# Designing a nanobody against bacterial S-adenosylmethionine decarboxylase proenzyme

Target sequence: MNDHARTMTAARADAVDAAPREPDGQGQALSLCQEGGLLFAGRHLLIELWGANHLTSEPDIRRILQDAVAACRATLLSIDLHTFSPTHGISGVAVLGESHMSIHTWPEHAYAAVDIFMCGSLDPRKAIPVLKRGFQPKQVQIMEVKRGVMDADALVR

Starting nanobody, numbered sequentially along the chain: EVQLVESGGGLVQAGGSLRLSCAASGFTISDSSVYWYRQAPGKEREWVAAILAMGFTLYADSVKGRFTISRDNSKNTVYLQMNSLKPEDTAVYYCNVNALEDKNKAKTYWGQGTQVTVSS

The predicted pose of the binder on its target:
Amino acid sequence: MNDHARTMTAARADAVDAAPREPDGQGQALSLCQEGGLLFAGRHLLIELWGANHLTSEPDIRRILQDAVAACRATLLSIDLHTFSPTHGISGVAVLGESHMSIHTWPEHAYAAVDIFMCGSLDPRKAIPVLKRGFQPKQVQIMEVKRGVMDADALVR
Amino acid sequence: EVQLVESGGGLVQAGGSLRLSCAASGFTISDSSVYWYRQAPGKEREWVAAILAMGFTLYADSVKGRFTISRDNSKNTVYLQMNSLKPEDTAVYYCNVNALEDKNKAKTYWGQGTQVTVSS
Repeated sequence: MNDHARTMTAARADAVDAAPREPDGQGQALSLCQEGGLLFAGRHLLIELWGANHLTSEPDIRRILQDAVAACRATLLSIDLHTFSPTHGISGVAVLGESHMSIHTWPEHAYAAVDIFMCGSLDPRKAIPVLKRGFQPKQVQIMEVKRGVMDADALVR
Repeated sequence: EVQLVESGGGLVQAGGSLRLSCAASGFTISDSSVYWYRQAPGKEREWVAAILAMGFTLYADSVKGRFTISRDNSKNTVYLQMNSLKPEDTAVYYCNVNALEDKNKAKTYWGQGTQVTVSS
């Protein structure tokens, strides 16, 4: 039997999940969260950014969303942004491993609407400091909604 | 070709310090979030620290106050300064990047790892 004095080494680019929570077990109850006797699919943040800057720059928004995803330790798969005339508002989505983050900007009102949906072990609130530094809003309002709520006792049966 | 090469590992007594380096080639390291992970024998790989493109630094609770991640853009290199090392910090340490390619698709790259051994 070979002695493993060193652990396995990754040498090449690979589609490896960067989510650091628990090991990605193939057989576990996927994506469900439990809190206070409730079982639910995920957390959804609705984030209002008022008096915000950098609302017309696709490169700036791309960088902010990348970092927001990284702050949550979610796996980024892609970002798609679209700029609208005549205001140069931007609509877009970051696709994550079984999650998403979206944005709409209204530069004419200095406002951006961001929503972040993440499965239970991920905490979308960790994106907030990144969004604040990137967009420099004067005011932030946040609503958190649990999605897919069910009774944990009912599922046992 | 994108490559990440870790270095700076070694054997150190408990309470000692090491500085790990993650040198990048084939891309600009400051354009991406860079992570450090570690894997102890018989255990799963665990996240240790990250430095984001915008400069935010993040740490696992087990290393906060002892480890510091930093970046030197002129050398295209990320560092992990590890102080007050404990035997439970013994692991192979990996750096990792999740980079956007073609503006909108992300791809993950890993280094080969560097061994850190902390003796009591």

All structures and binding outcomes here are computed predictions, not measurements.

## D31N+F56Y+L100A

With the starting nanobody as the template, what does D31N+F56Y+L100A, one substitution per binding loop (CDR), do?

Result: Predicted binding is greatly reduced, and no reliable complex emerges. In the template, Phe56 lies against target Pro129, Val130 and Arg133, Leu100 meets target Arg62, Gln66 and Leu76, and Asp31 is peripheral. Disturbing either hydrophobic contact could be responsible.

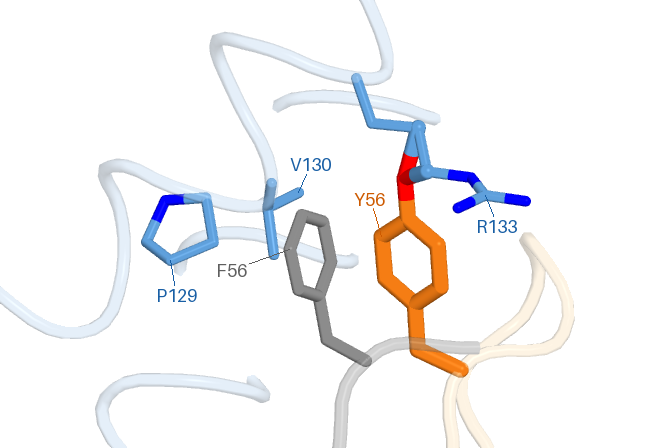
F56Y beside target Pro129, Val130 and Arg133, with the old side chain gray, the new one orange and target residues blue. Here and below, any dashes link polar atoms that lie close in one sampled model; the text follows the consensus of the predictions, so the two can differ.

## L52N+N98D+N104R

How does L52N+N98D+N104R, in CDR2 and CDR3, fare?

Result: The calculation strongly disfavors it and cannot place the binder with confidence. Leu52 covers target Asp67, Ala70 and Ala71, a partly nonpolar helix face that may suit asparagine poorly, though the new charges could also matter.

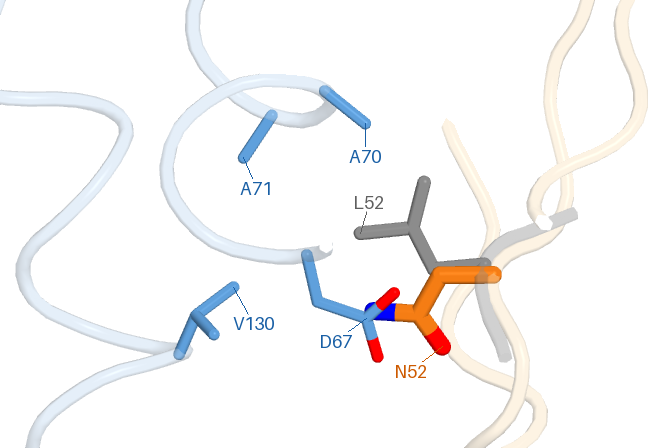
L52N overlaid near target Asp67, Ala70 and Ala71.

## D31G

What happens when D31G removes a CDR1 side chain?

Result: Predicted binding is reduced. Asp31 only grazes target Gln66, and glycine makes no lasting contact. The binder shifts, its Ala53 gaining target Arg63 and its Met54 losing packing against target Arg133. Glycine may loosen the loop.

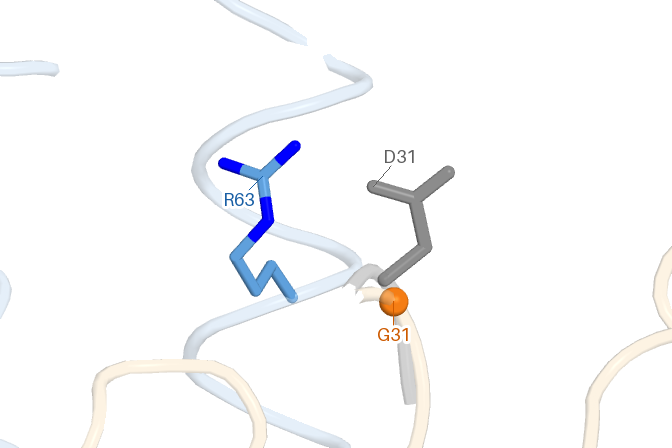
D31G with target Arg63.

## A53I+L100V+K107H

What follows from A53I+L100V+K107H in CDR2 and CDR3?

Result: Predicted binding is improved, and this design becomes the template. Ile53 keeps alanine's backbone hydrogen bond to target Asp67 and adds packing against Arg63, Gln66 and Asp67, whose side-chain carbons offer nonpolar surface. Val100 trades target Arg62 and Leu76 for Ile79, while His107 gains a hydrogen bond to target Arg12. Their contributions cannot be separated.

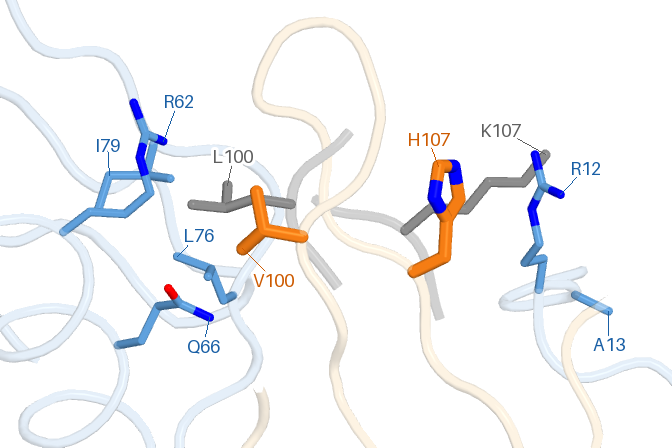
L100V and K107H with target Arg12, Gln66, Leu76 and Ile79.

## N104G

Does trimming a CDR3 side chain with N104G matter?

Result: Predicted binding is essentially unchanged, and the template stays. Hydrogen bonds to target Arg62 and Asp80 disappear, but the backbone bond to target Ile79 survives, suggesting that the main chain does the work here.

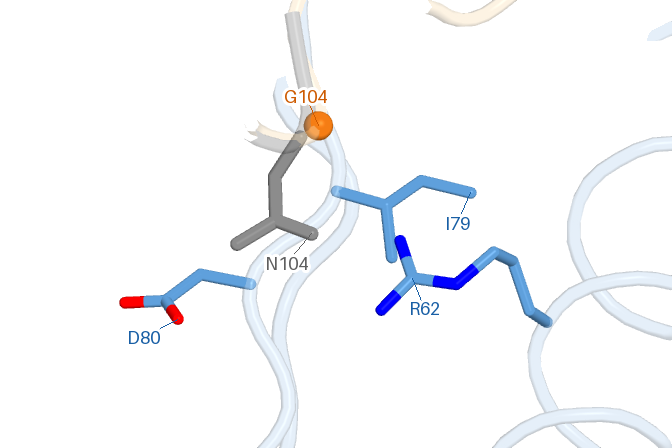
N104G with target Arg62, Ile79 and Asp80.

## M54L

How does M54L, a hydrophobic exchange in CDR2, compare?

Result: The design is predicted to bind about equally well and is not adopted. Leucine loses target Gly134 but retains methionine's contacts with target Ile64 and Asp67, including the backbone hydrogen bond.

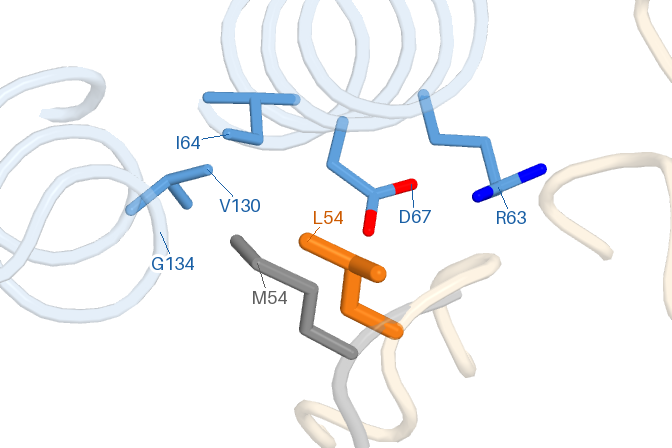
M54L with target Ile64, Asp67 and Gly134.

## L52M+I53P+V100W

What comes of reshaping three nonpolar side chains with L52M+I53P+V100W?

Result: The design is far inferior by the score. Met52 keeps leucine's partners, and Trp100 reaches more of the target than valine. Proline, however, has no backbone NH, and position 53 loses its hydrogen bond to target Asp67, a plausible cause.

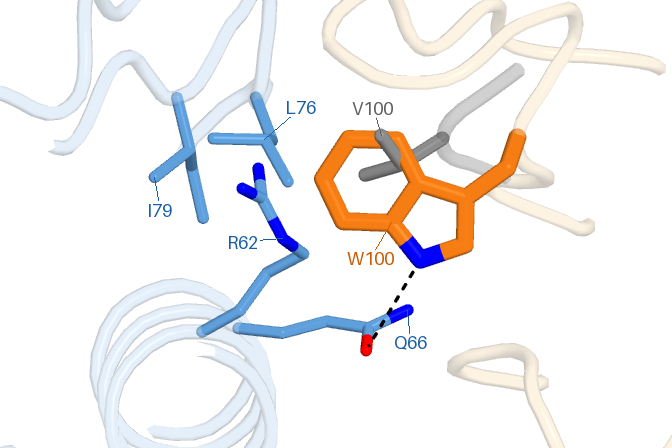
V100W with target Arg62, Gln66, Leu76 and Ile79.

## D31S+G55R+N98K+T108W

What is the effect of D31S+G55R+N98K+T108W, spanning all three loops?

Result: Predicted binding is sharply reduced. Lys98 loses asparagine's hydrogen bond to the target Leu76 backbone, Trp108 reaches target Ala19, and Ser31 and Arg55 gain nothing. Binder Ser33 also releases target Asp67. Added positive charge may suit this arginine-rich site poorly.

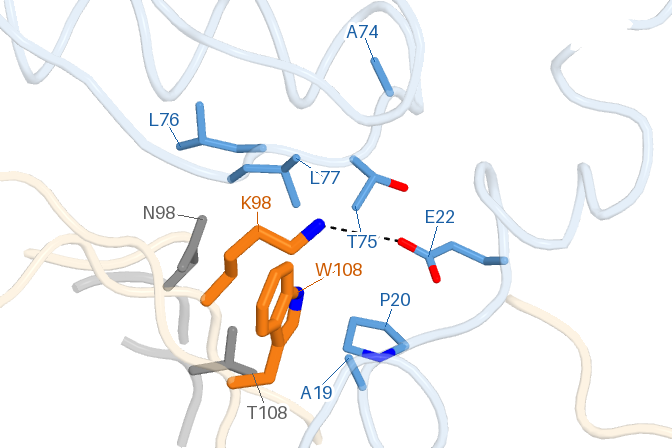
T108W and N98K with target Ala19, Thr75 and Leu76.

## S33K+L52R+M54Y+N104Y

How are the larger side chains of S33K+L52R+M54Y+N104Y received?

Result: The design is predicted to bind far worse, with no dependable placement. Binder Ser33, Leu52 and Met54 all meet target Asp67 in the template, so crowding there is possible. Tyr104 might also disturb the pairing with target Ile79.

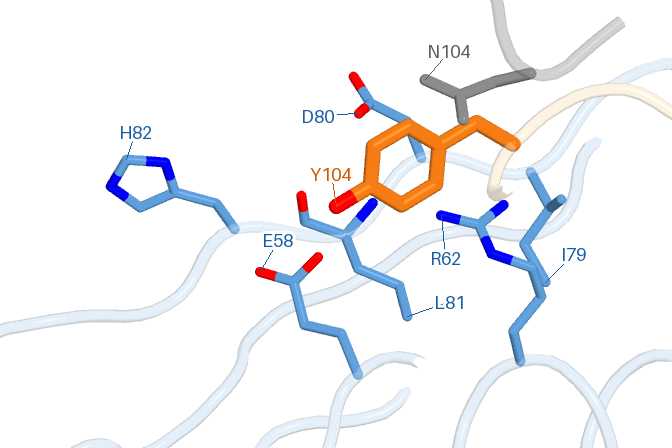
N104Y overlaid near target Arg62, Ile79 and Asp80.

## I53N

What if I53N puts a polar side chain in CDR2?

Result: The calculation strongly disfavors it. Asn53 adds a hydrogen bond to target Asp67 but loses packing against target Gln66. The new bond probably cannot repay both the lost packing and the cost of stripping water from an amide.

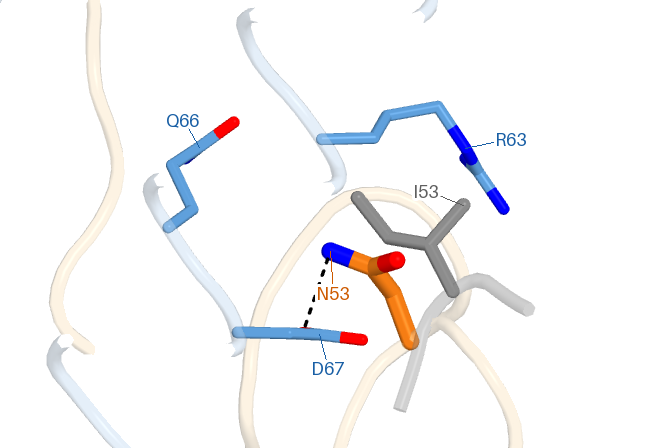
I53N with target Arg63, Gln66 and Asp67.

## D31S+F56L+A106S+Y109L

Where does D31S+F56L+A106S+Y109L, touching every loop, lead?

Result: Predicted binding is greatly reduced. Leu56 only skims the patch that phenylalanine covers, and Leu109 loses tyrosine's contact with target Arg12. Ser106 replaces packing against target Leu76 and Leu77 with hydrogen bonds, while Ser31 stays marginal. Lost packing is a likely explanation.

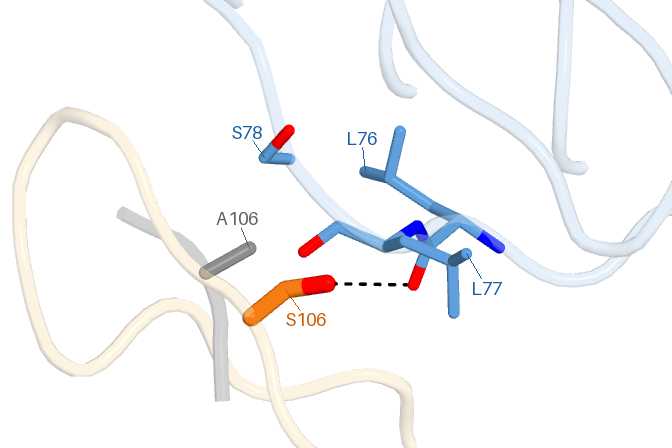
A106S with target Leu76, Leu77 and Ser78.

## I53L

Does moving a side-chain branch with I53L make a difference?

Result: The design is predicted to bind worse. Leucine keeps the same partners, so local contacts do not explain this. Elsewhere, new contacts form, but the binder loses hydrogen bonds from Ser33 to target Asp67 and from Asn98 to target Leu76.

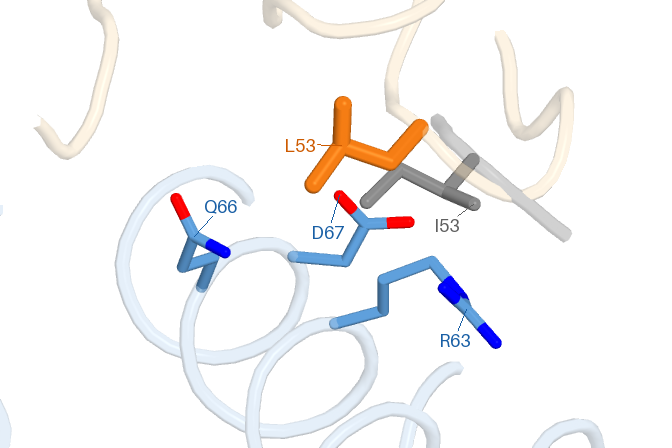
I53L with target Arg63, Gln66 and Asp67.

## T108R

What does T108R, a long, charged side chain in CDR3, do?

Result: It is favored by the calculation and joins the template. Threonine only brushes the target, whereas arginine hydrogen-bonds to target Thr75 and the Ala74 backbone. That reach apparently outweighs binder Tyr109 leaving target Arg12.

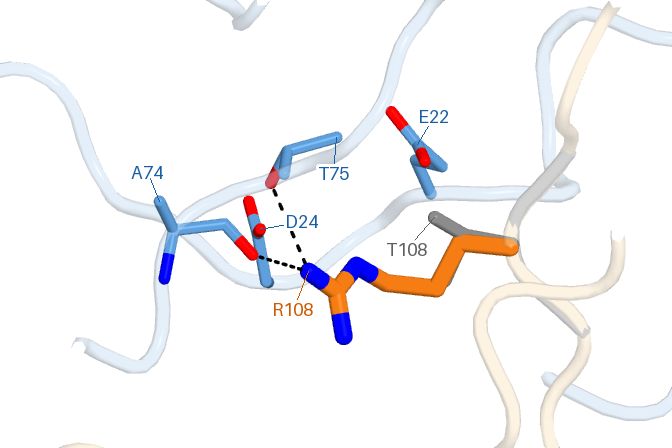
T108R overlaid near target Ala74 and Thr75.

## Y35F+K105L+Y109S

How does Y35F+K105L+Y109S, in CDR1 and CDR3, perform?

Result: It is far inferior by the score, and the binder sits differently. Phe35 keeps little of tyrosine's contact with target Ala70. Binder positions 105 and 109 have little or no contact before or after, so the size of the drop is unexplained.

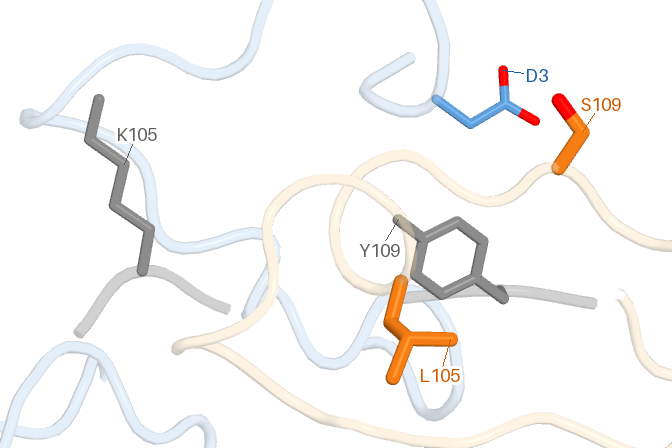
Y109S and K105L overlaid, with target Asp3.

## L52V+G55S+K103P

What happens with L52V+G55S+K103P in CDR2 and CDR3?

Result: Predicted binding is much reduced. Val52 touches target Asp67 as leucine does in this template, and binder positions 55 and 103 remain out of contact. The contacts offer no explanation, though removing glycine and adding proline may reshape the loops.

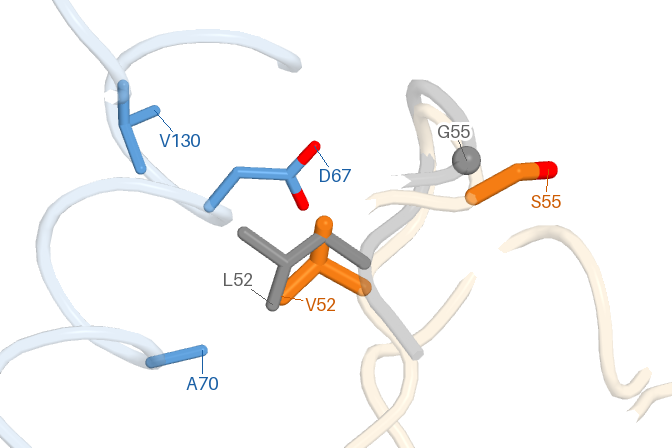
L52V and G55S with target Asp67, Ala70 and Val130.

## S33V+M54L+I100 region: S33V+M54L+V100I+N104G

What does S33V+M54L+V100I+N104G yield across the three loops?

Result: The design is predicted to bind better and becomes the template. Val33 exchanges serine's hydrogen bond to target Asp67 for packing against Ala70, and Ile100 adds target Leu76 to valine's partners. Leu54 and Gly104 keep their backbone bonds. Those two substitutions are each neutral on an earlier template, which points toward Val33 or Ile100 without isolating either.

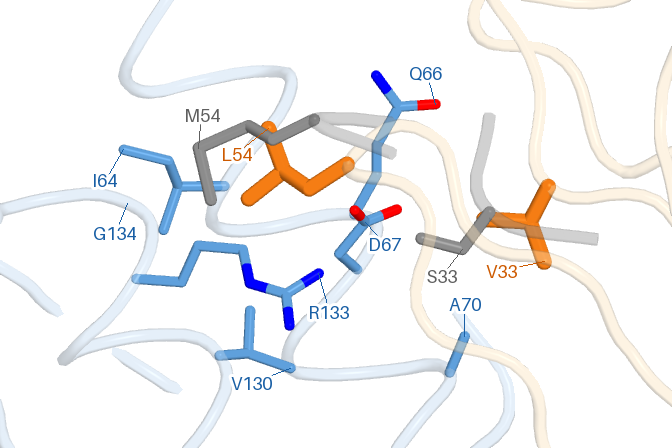
M54L and S33V with target Asp67, Ala70 and Arg133.

## L52I

What does the isomer swap L52I do in CDR2?

Result: Predicted binding is greatly reduced. Isoleucine retains target Asp67 but loses Ala70 and Ala71. Branching next to the backbone probably keeps it from lying along the helix as leucine does.

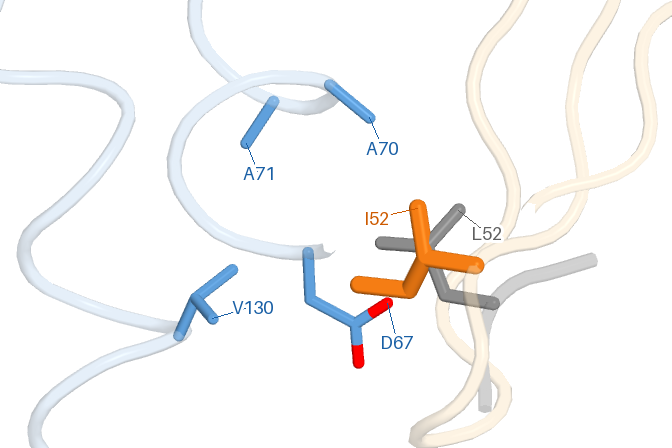
L52I with target Asp67, Ala70 and Ala71.

## What this target wants from a binder

The best design carries S33V+A53I+M54L+L100I+N104G+K107H+T108R and is predicted to bind far better than the start, with a confidently modelled interface.

Final sequence: EVQLVESGGGLVQAGGSLRLSCAASGFTISDSVVYWYRQAPGKEREWVAAILILGFTLYADSVKGRFTISRDNSKNTVYLQMNSLKPEDTAVYYCNVNAIEDKGKAHRYWGQGTQVTVSS

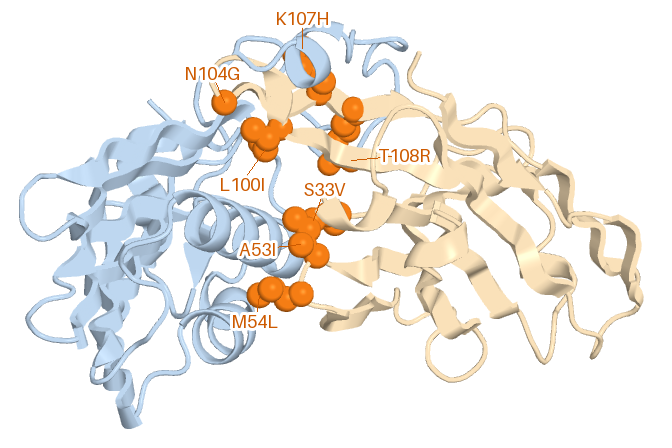
The whole final complex, with the target pale blue, the binder pale orange and side chains that differ from the start as orange spheres.

The predictions favor closely fitted nonpolar side chains along the target helix from Arg63 to Ala71. Binder Leu52 and Ile53 have the clearest support, since each outperforms its isomer. Val33 and Ile100 extend this packing, and Phe56 covers target Pro129, Val130 and Arg133, although these positions are changed only in combination.

Backbone hydrogen bonds tie binder positions 53 and 54 to target Asp67, and Gly104 and Ala106 to target Ile79 and Leu77. Position 54 accepts methionine or leucine, and 104 asparagine or glycine. Arginine is favored over threonine at 108, though its hydrogen bonds are not evident in the final complex.

The predictions disfavor asparagine at 53, isoleucine at 52 and glycine at 31. They also disfavor combinations that put a polar or charged residue at 52, replace Phe56 or introduce proline into the loops. Extra hydrogen bonds alone are a poor guide, especially when they come at the expense of packing.